# Side-chain replacements in a minibinder against a bacterial dUTP diphosphatase

Target, a bacterial dUTP diphosphatase: MNKFERVSETEYNKVLTSDCTAKNGVICVAPYENIKLPHRATVRSAGYDFFSPISFKLKPGQTIKVPTFVKAQLSHGRVLMLYPRSSYGFKYRMQLDNTVGVVDGDYYNNESNEGHIFIKITNDSKTGKTLEVNVGDAFAQGIIMGYDVTDNDNATAVRTGGIGSTSV

Starting binder, a 74-residue minibinder: MFEDKNYKFKVTEQILEDKNGKPLRVFGIKAWPAEGSESDYVYMRAFFPLDASEEEIEKIIDEAKEEAIEILKR

Computed backbone of the complex, before any changes:
Amino acid sequence: MNKFERVSETEYNKVLTSDCTAKNGVICVAPYENIKLPHRATVRSAGYDFFSPISFKLKPGQTIKVPTFVKAQLSHGRVLMLYPRSSYGFKYRMQLDNTVGVVDGDYYNNESNEGHIFIKITNDSKTGKTLEVNVGDAFAQGIIMGYDVTDNDNATAVRTGGIGSTSV
Amino acid sequence: MFEDKNYKFKVTEQILEDKNGKPLRVFGIKAWPAEGSESDYVYMRAFFPLDASEEEIEKIIDEAKEEAIEILKR
């Protein structure tokens, strides 16, 4: 089963009270009940739009780690690949700090953060343009893809603990 | 207390804990146009230590209301 879910309200509050993305202790954010799940804009789109739950400005050279408050359950042999919103790449040279995001099936419901997807982006614009994102704006996209392993693959470990994102 | 006749505000408070278990006073500030639907709102959260003064809280809440109005105007 492939599905997007909101993280628990516990994780939502934990991130907001301990995340350093708040400016002077204040953040513009969607209420928990209004967290928007990714969806495809059209019947032939491959990408699921990810919507920012926070409002922010990102000046050239600045980086932000955006909590999406979303987790993804993936069926066996599927991976979620994360990309910038194409218009932001073109206009602002907006980049994910890990180039593209790779969300594995065993990240979902890990012990540290429930599989909470964070998207860390940098405005690498050379033109001096500031990126402005409001709550509810699409700012990234994800594609659920099939993948193969090598013929002699021998990975047999079952992950029971998780590693949460610690970058910021 | 900040007011603007073109906008409405709803302010709530709750106690939450940070990652280290320290309690915080956390305010939710909802702002929307007075002559529009409340569904067209901007929501701000503001975080304070328990020992923050009421004057500091009121100042920051007022600034958050002004920022919310600026976002509503975008």

The site centred on a target strand running from Val26 to Val29, with Gly25 and Pro31 in the adjoining loops. Nearby lay helical residues between Glu11 and Asp19, and a polar patch of Lys57, Glu132 and Asn134. The binder's third strand paired with the target strand through backbone hydrogen bonds from Tyr43, Arg45 and Phe47.

All structures and outcomes here were computed, and no affinity was measured. Each trial was built on and compared with the best design so far, called the reference.

## Trial 1: Arg45 to His, Arg74 to Glu

Binder Arg45, replaced by His, had hydrogen-bonded to target Asn13 and Ile27 and touched Val29. Arg74, replaced by Glu, had formed a salt bridge with target Glu132 and a hydrogen bond with Asn134, close to Lys57.

This form was predicted to grip the target far less tightly and was dropped. It could not be placed reliably. His may have been too short to reach Asn13, or Glu74 may have repelled Glu132.

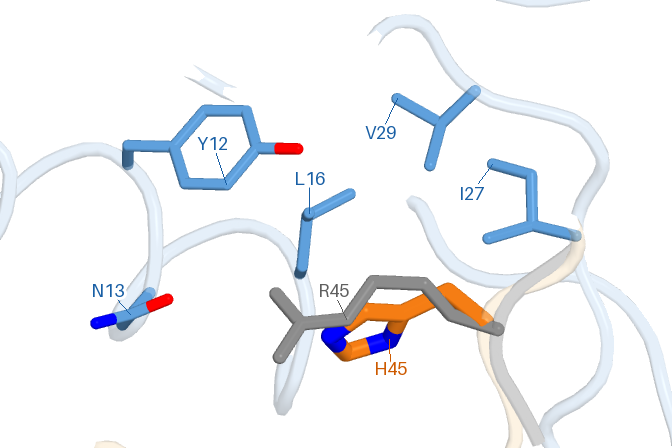
Arg45 to His near target Asn13, Ile27 and Val29, with the old side chain gray, the new one orange and target residues blue. Dashes in these pictures mark polar contacts in a single prediction; only those that persist from model to model count as bonds in the text.

## Trial 2: Val26 to Tyr, Ala46 to Trp

Binder Val26, on the second strand, became Tyr, and Ala46, on the third, became Trp. The valine had no lasting target contact, while the alanine grazed target Gly25 and Val26.

The pair left the predicted hold far looser and was discarded. No dependable complex emerged. Either large ring might have crowded the strand pairing.

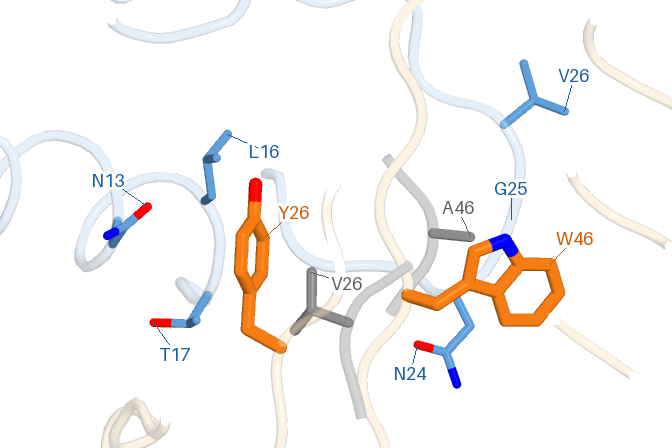
Ala46 to Trp and Val26 to Tyr near target Thr17, Gly25 and Val26.

## Trial 3: Lys19 to Gln, Ala46 to Phe

Binder Lys19, a loop residue resting against target Ser18, became Gln. Ala46, just within reach of target Gly25 and Val26, became Phe.

Introducing both was expected to lower binding sharply, so the reference stood. The binder's position was again uncertain. A ring at 46 was common to this trial and the previous one, suggesting limited room there, though neither isolated it.

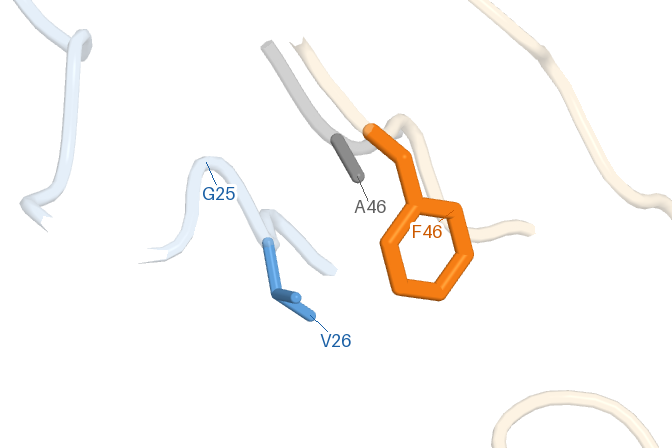
Ala46 to Phe beside target Gly25 and Val26.

## Trial 4: Asn20 to Lys

Binder Asn20, in a loop with no persistent target contact, became Lys.

The Lys20 form was predicted to grip about as tightly and was not kept. Neighbouring Lys19 gained contact with target Lys14, but the new side chain found no partner, which probably explained the neutral result.

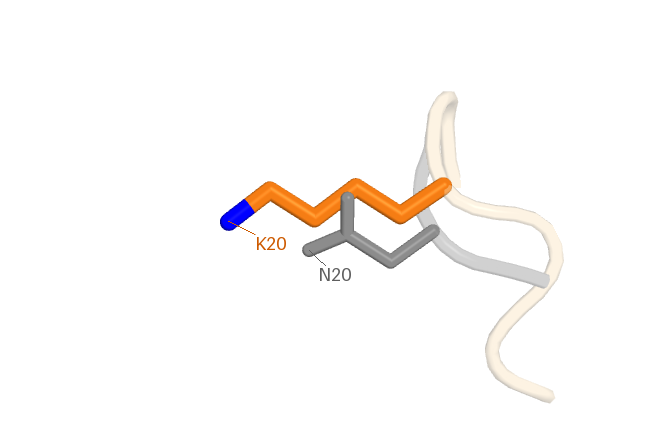
Asn20 to Lys, with no target residue close enough to draw.

## Trial 5: Tyr43 to Val, Arg74 to Gln

Binder Tyr43, which paired with the backbone of target Val29 and covered Val29 and Pro31, became Val. Arg74, the partner of target Glu132 and Asn134, became Gln.

These replacements left the modelled hold looser and were set aside. Val43 kept the backbone bond and the Pro31 contact but no longer covered Val29. Gln74 kept the Asn134 bond without the salt bridge, and binder Arg45 lost its bond to target Asn13. Any of these losses could have contributed.

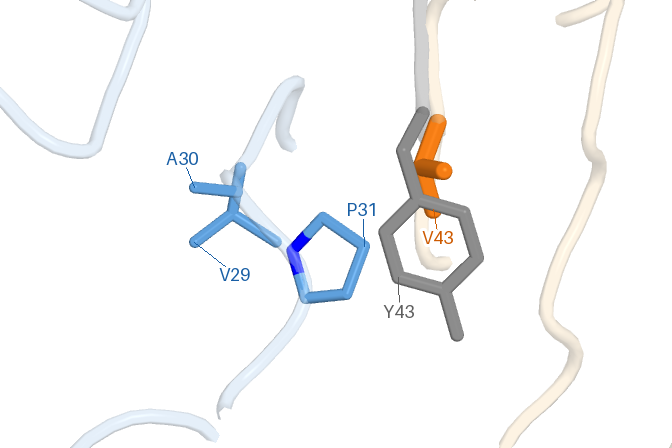
Tyr43 to Val beside target Val29, Ala30 and Pro31.

## Trial 6: Lys19 to Gln, Ile71 to Phe

Binder Lys19, against target Ser18, became Gln. Ile71, on the helix and against target Cys28, became Phe.

Introducing the pair was predicted to leave binding roughly intact, and the reference stayed. Gln19 only brushed Ser18, Phe71 reached Ser55 as well as Cys28, and binder Arg74 gained a bond to the backbone of target Val133. Gains and losses may have cancelled. Since Gln19 was tolerated here, Phe46 looked the likelier cause in trial 3.

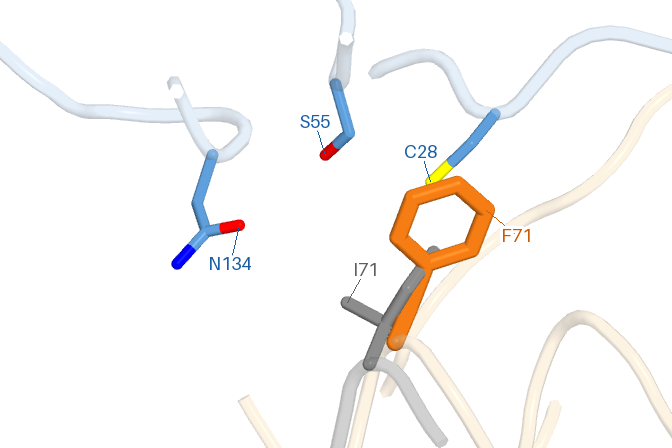
Ile71 to Phe near target Cys28, Ser55 and Asn134.

## Trial 7: Asp18 to Asn, Lys19 to Arg

Binder Asp18, which skimmed target Thr17 from the first strand, became Asn. Lys19, next to target Ser18, became Arg.

This form was predicted to grip more tightly and became the reference. Asn18 settled against Thr17. Arg19 formed salt bridges with target Glu11 and Asp19, lay against Lys14 and Ser18, and made a backbone hydrogen bond to Ser18. Arginine's broad charged tip plausibly suited these acids, though removing the binder's negative charge at 18 may also have helped.

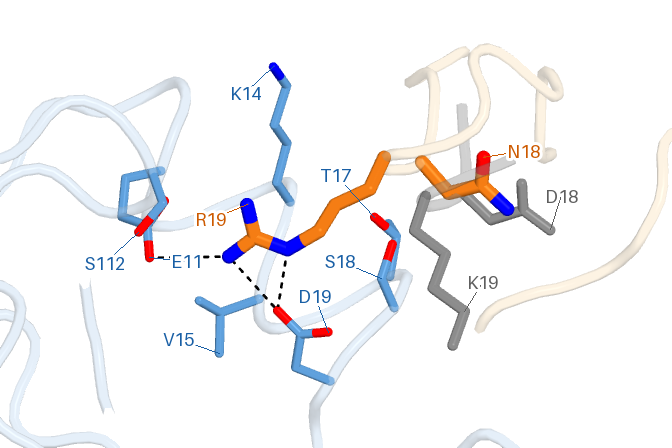
Lys19 to Arg and Asp18 to Asn near target Glu11, Lys14, Thr17, Ser18 and Asp19.

## Trial 8: Arg74 to Leu

Binder Arg74 became Leu. In this reference it had hydrogen-bonded to target Asn134 and sat near Lys57, without a steady salt bridge.

The replacement left the computed hold looser and was not retained. Leu74 made only glancing contact with Asn134. Losing the hydrogen bond apparently outweighed any relief from repulsion by Lys57.

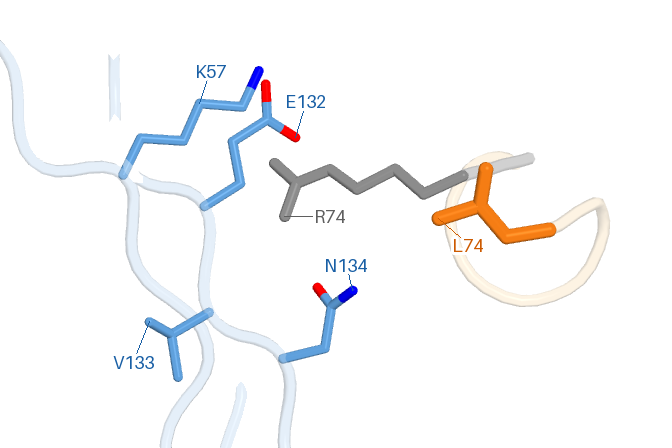
Arg74 to Leu near target Lys57, Glu132 and Asn134.

## Trial 9: Arg45 to Leu, Phe47 to Leu

Binder Arg45 and Phe47 both became Leu. Besides pairing with the target backbone, the arginine had contacted target Asn13 and Val29, and the phenylalanine Leu16, Thr17 and Ile27.

Introducing the leucines was expected to raise binding, and both were carried forward. The backbone bonds survived. Leu45 gave up Asn13 but nestled against target Leu16 and Val29, while Leu47 retained side-chain contact with Thr17. A nonpolar residue at 45 probably suited that greasy surface, but the two effects were not separated.

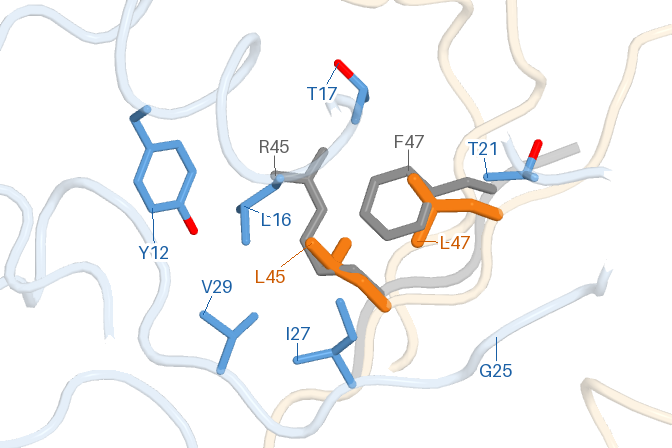
Arg45 to Leu and Phe47 to Leu near target Leu16, Thr17, Ile27 and Val29.

## Trial 10: Glu56 to Phe

Binder Glu56, a helix residue with no regular target contact, became Phe.

The Phe56 form gripped about as tightly in the prediction and was not adopted. The ring did not engage the target either, so it presumably had no surface to bury there.

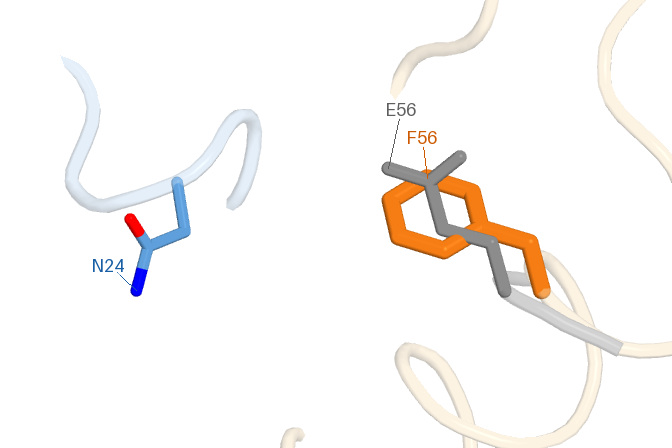
Glu56 to Phe near target Asn24.

## Trial 11: Lys22 to Met

Binder Lys22, on the second strand and without a consistent target partner, became Met.

This left the predicted hold much as it was, and Lys22 stayed. Methionine also made no steady contact, suggesting that the position lay outside the working interface.

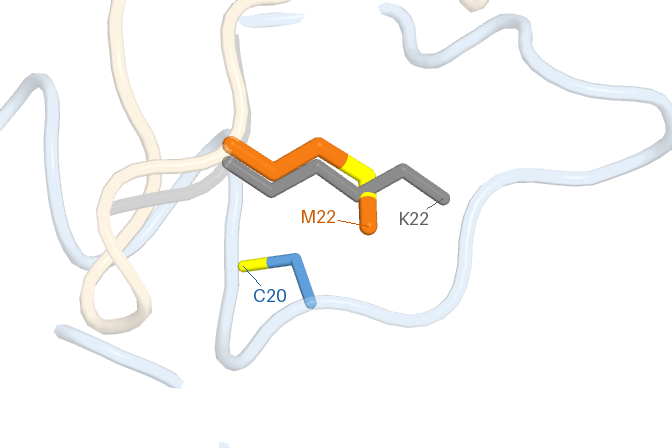
Lys22 to Met near target Cys20.

## Trial 12: Leu16 to Val

Binder Leu16, lying against target Asn13 and Thr17 from the first strand, became Val.

Introducing valine was predicted to lower binding, so leucine remained. Val16 touched the same residues, and the contacts alone did not explain the decline. The shorter side chain may have filled the space less snugly.

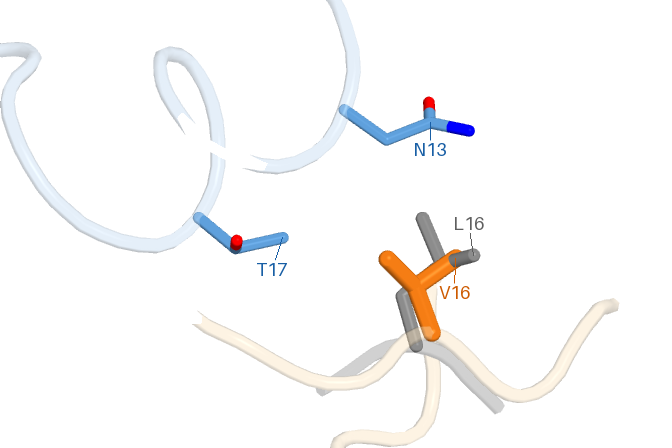
Leu16 to Val beside target Asn13 and Thr17.

## Trial 13: Ala46 to Val

Binder Ala46, at the fringe of target Gly25 and Val26, became Val.

The Val46 form was predicted to grip far less tightly and was dropped, even though it made firmer contact with target Val26. Together with the Trp and Phe trials, this suggested that extra bulk at 46 disturbed the close fit of the strands.

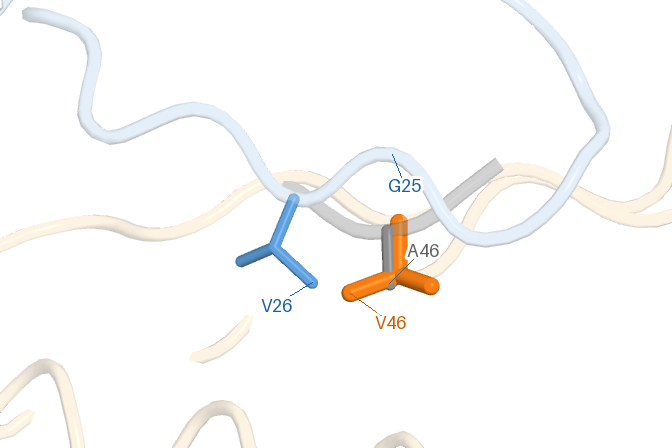
Ala46 to Val beside target Gly25 and Val26.

## Trial 14: Tyr41 to Phe

Binder Tyr41, a loop residue that leaned on target Pro31 and hydrogen-bonded to Asn34, became Phe.

The replacement left the modelled hold tighter and entered the reference. Phe41 kept the Pro31 contact and lost the hydrogen bond, so no new contact accounted for the gain. Perhaps that bond had not repaid the cost of drawing the hydroxyl away from water.

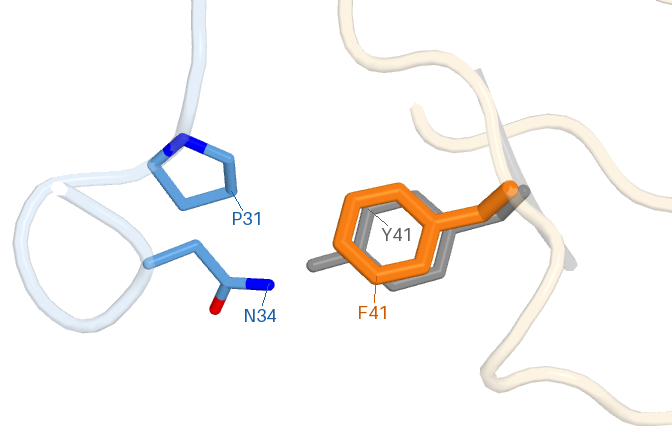
Tyr41 to Phe near target Pro31 and Asn34.

## Trial 15: Met44 to Arg, Leu45 to Ile

Binder Met44, against target Val26 and Cys28, became Arg. Leu45, against target Leu16 and Val29 and backbone-paired with Ile27, became Ile.

Introducing both was expected to lower binding greatly, and neither was kept. No trustworthy arrangement was found. A charge on a nonpolar surface seemed a likely cause, but isoleucine's different branching could also have interfered.

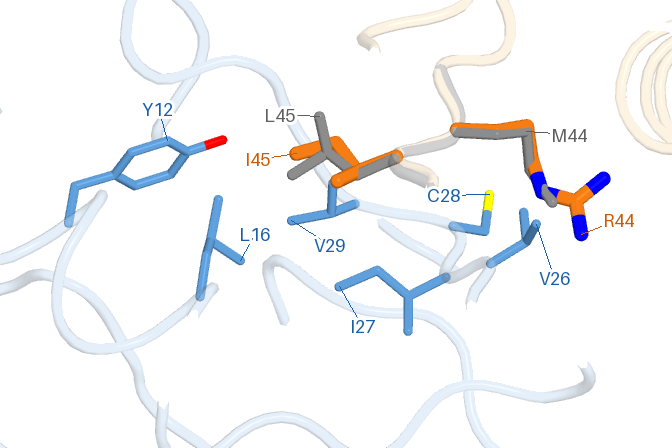
Leu45 to Ile and Met44 to Arg near target Leu16, Val26, Ile27, Cys28 and Val29.

## The best design and what the target wants

The best design came from trial 14 and carried Asn18, Arg19, Phe41, Leu45 and Leu47. It was predicted to bind far better than the starting binder, with a confidently modelled interface.

Final binder: MFEDKNYKFKVTEQILENRNGKPLRVFGIKAWPAEGSESDFVYMLALFPLDASEEEIEKIIDEAKEEAIEILKR

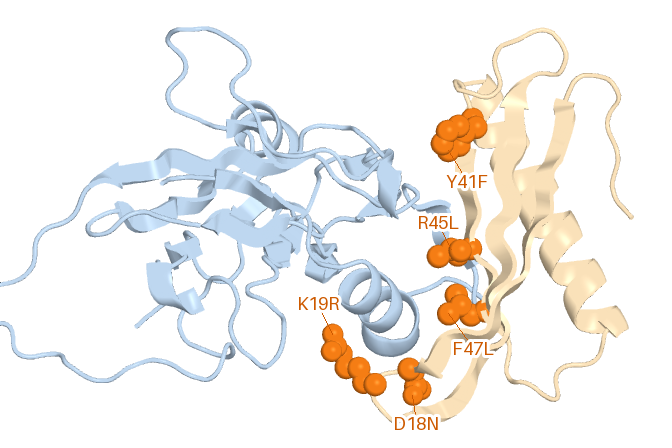
The whole final complex, with the target pale blue, the binder pale orange and side chains that differ from the start as orange spheres.

The predictions favored a binder strand paired with target Gly25, Ile27 and Val29 and lined with largely nonpolar side chains. On the binder, that meant Phe41 and Tyr43 over target Pro31, Leu45 against target Leu16 and Val29, and Leu47 against Thr17. Binder Met44, Ala64 and Ile71 covered target Val26 and Cys28, while binder Leu16 and Leu24 met the target helix at Thr17.

At the edges, the predictions favored polar partners: binder Arg19, together with Asn18, by target Glu11 and Asp19, and binder Arg74 by target Glu132 and Asn134. Replacements at binder positions 20, 22 and 56 offered no gain. The predictions argued most strongly against enlarging binder Ala46, and also against shortening Leu16, making position 74 nonpolar and, less certainly, placing a charge at 44.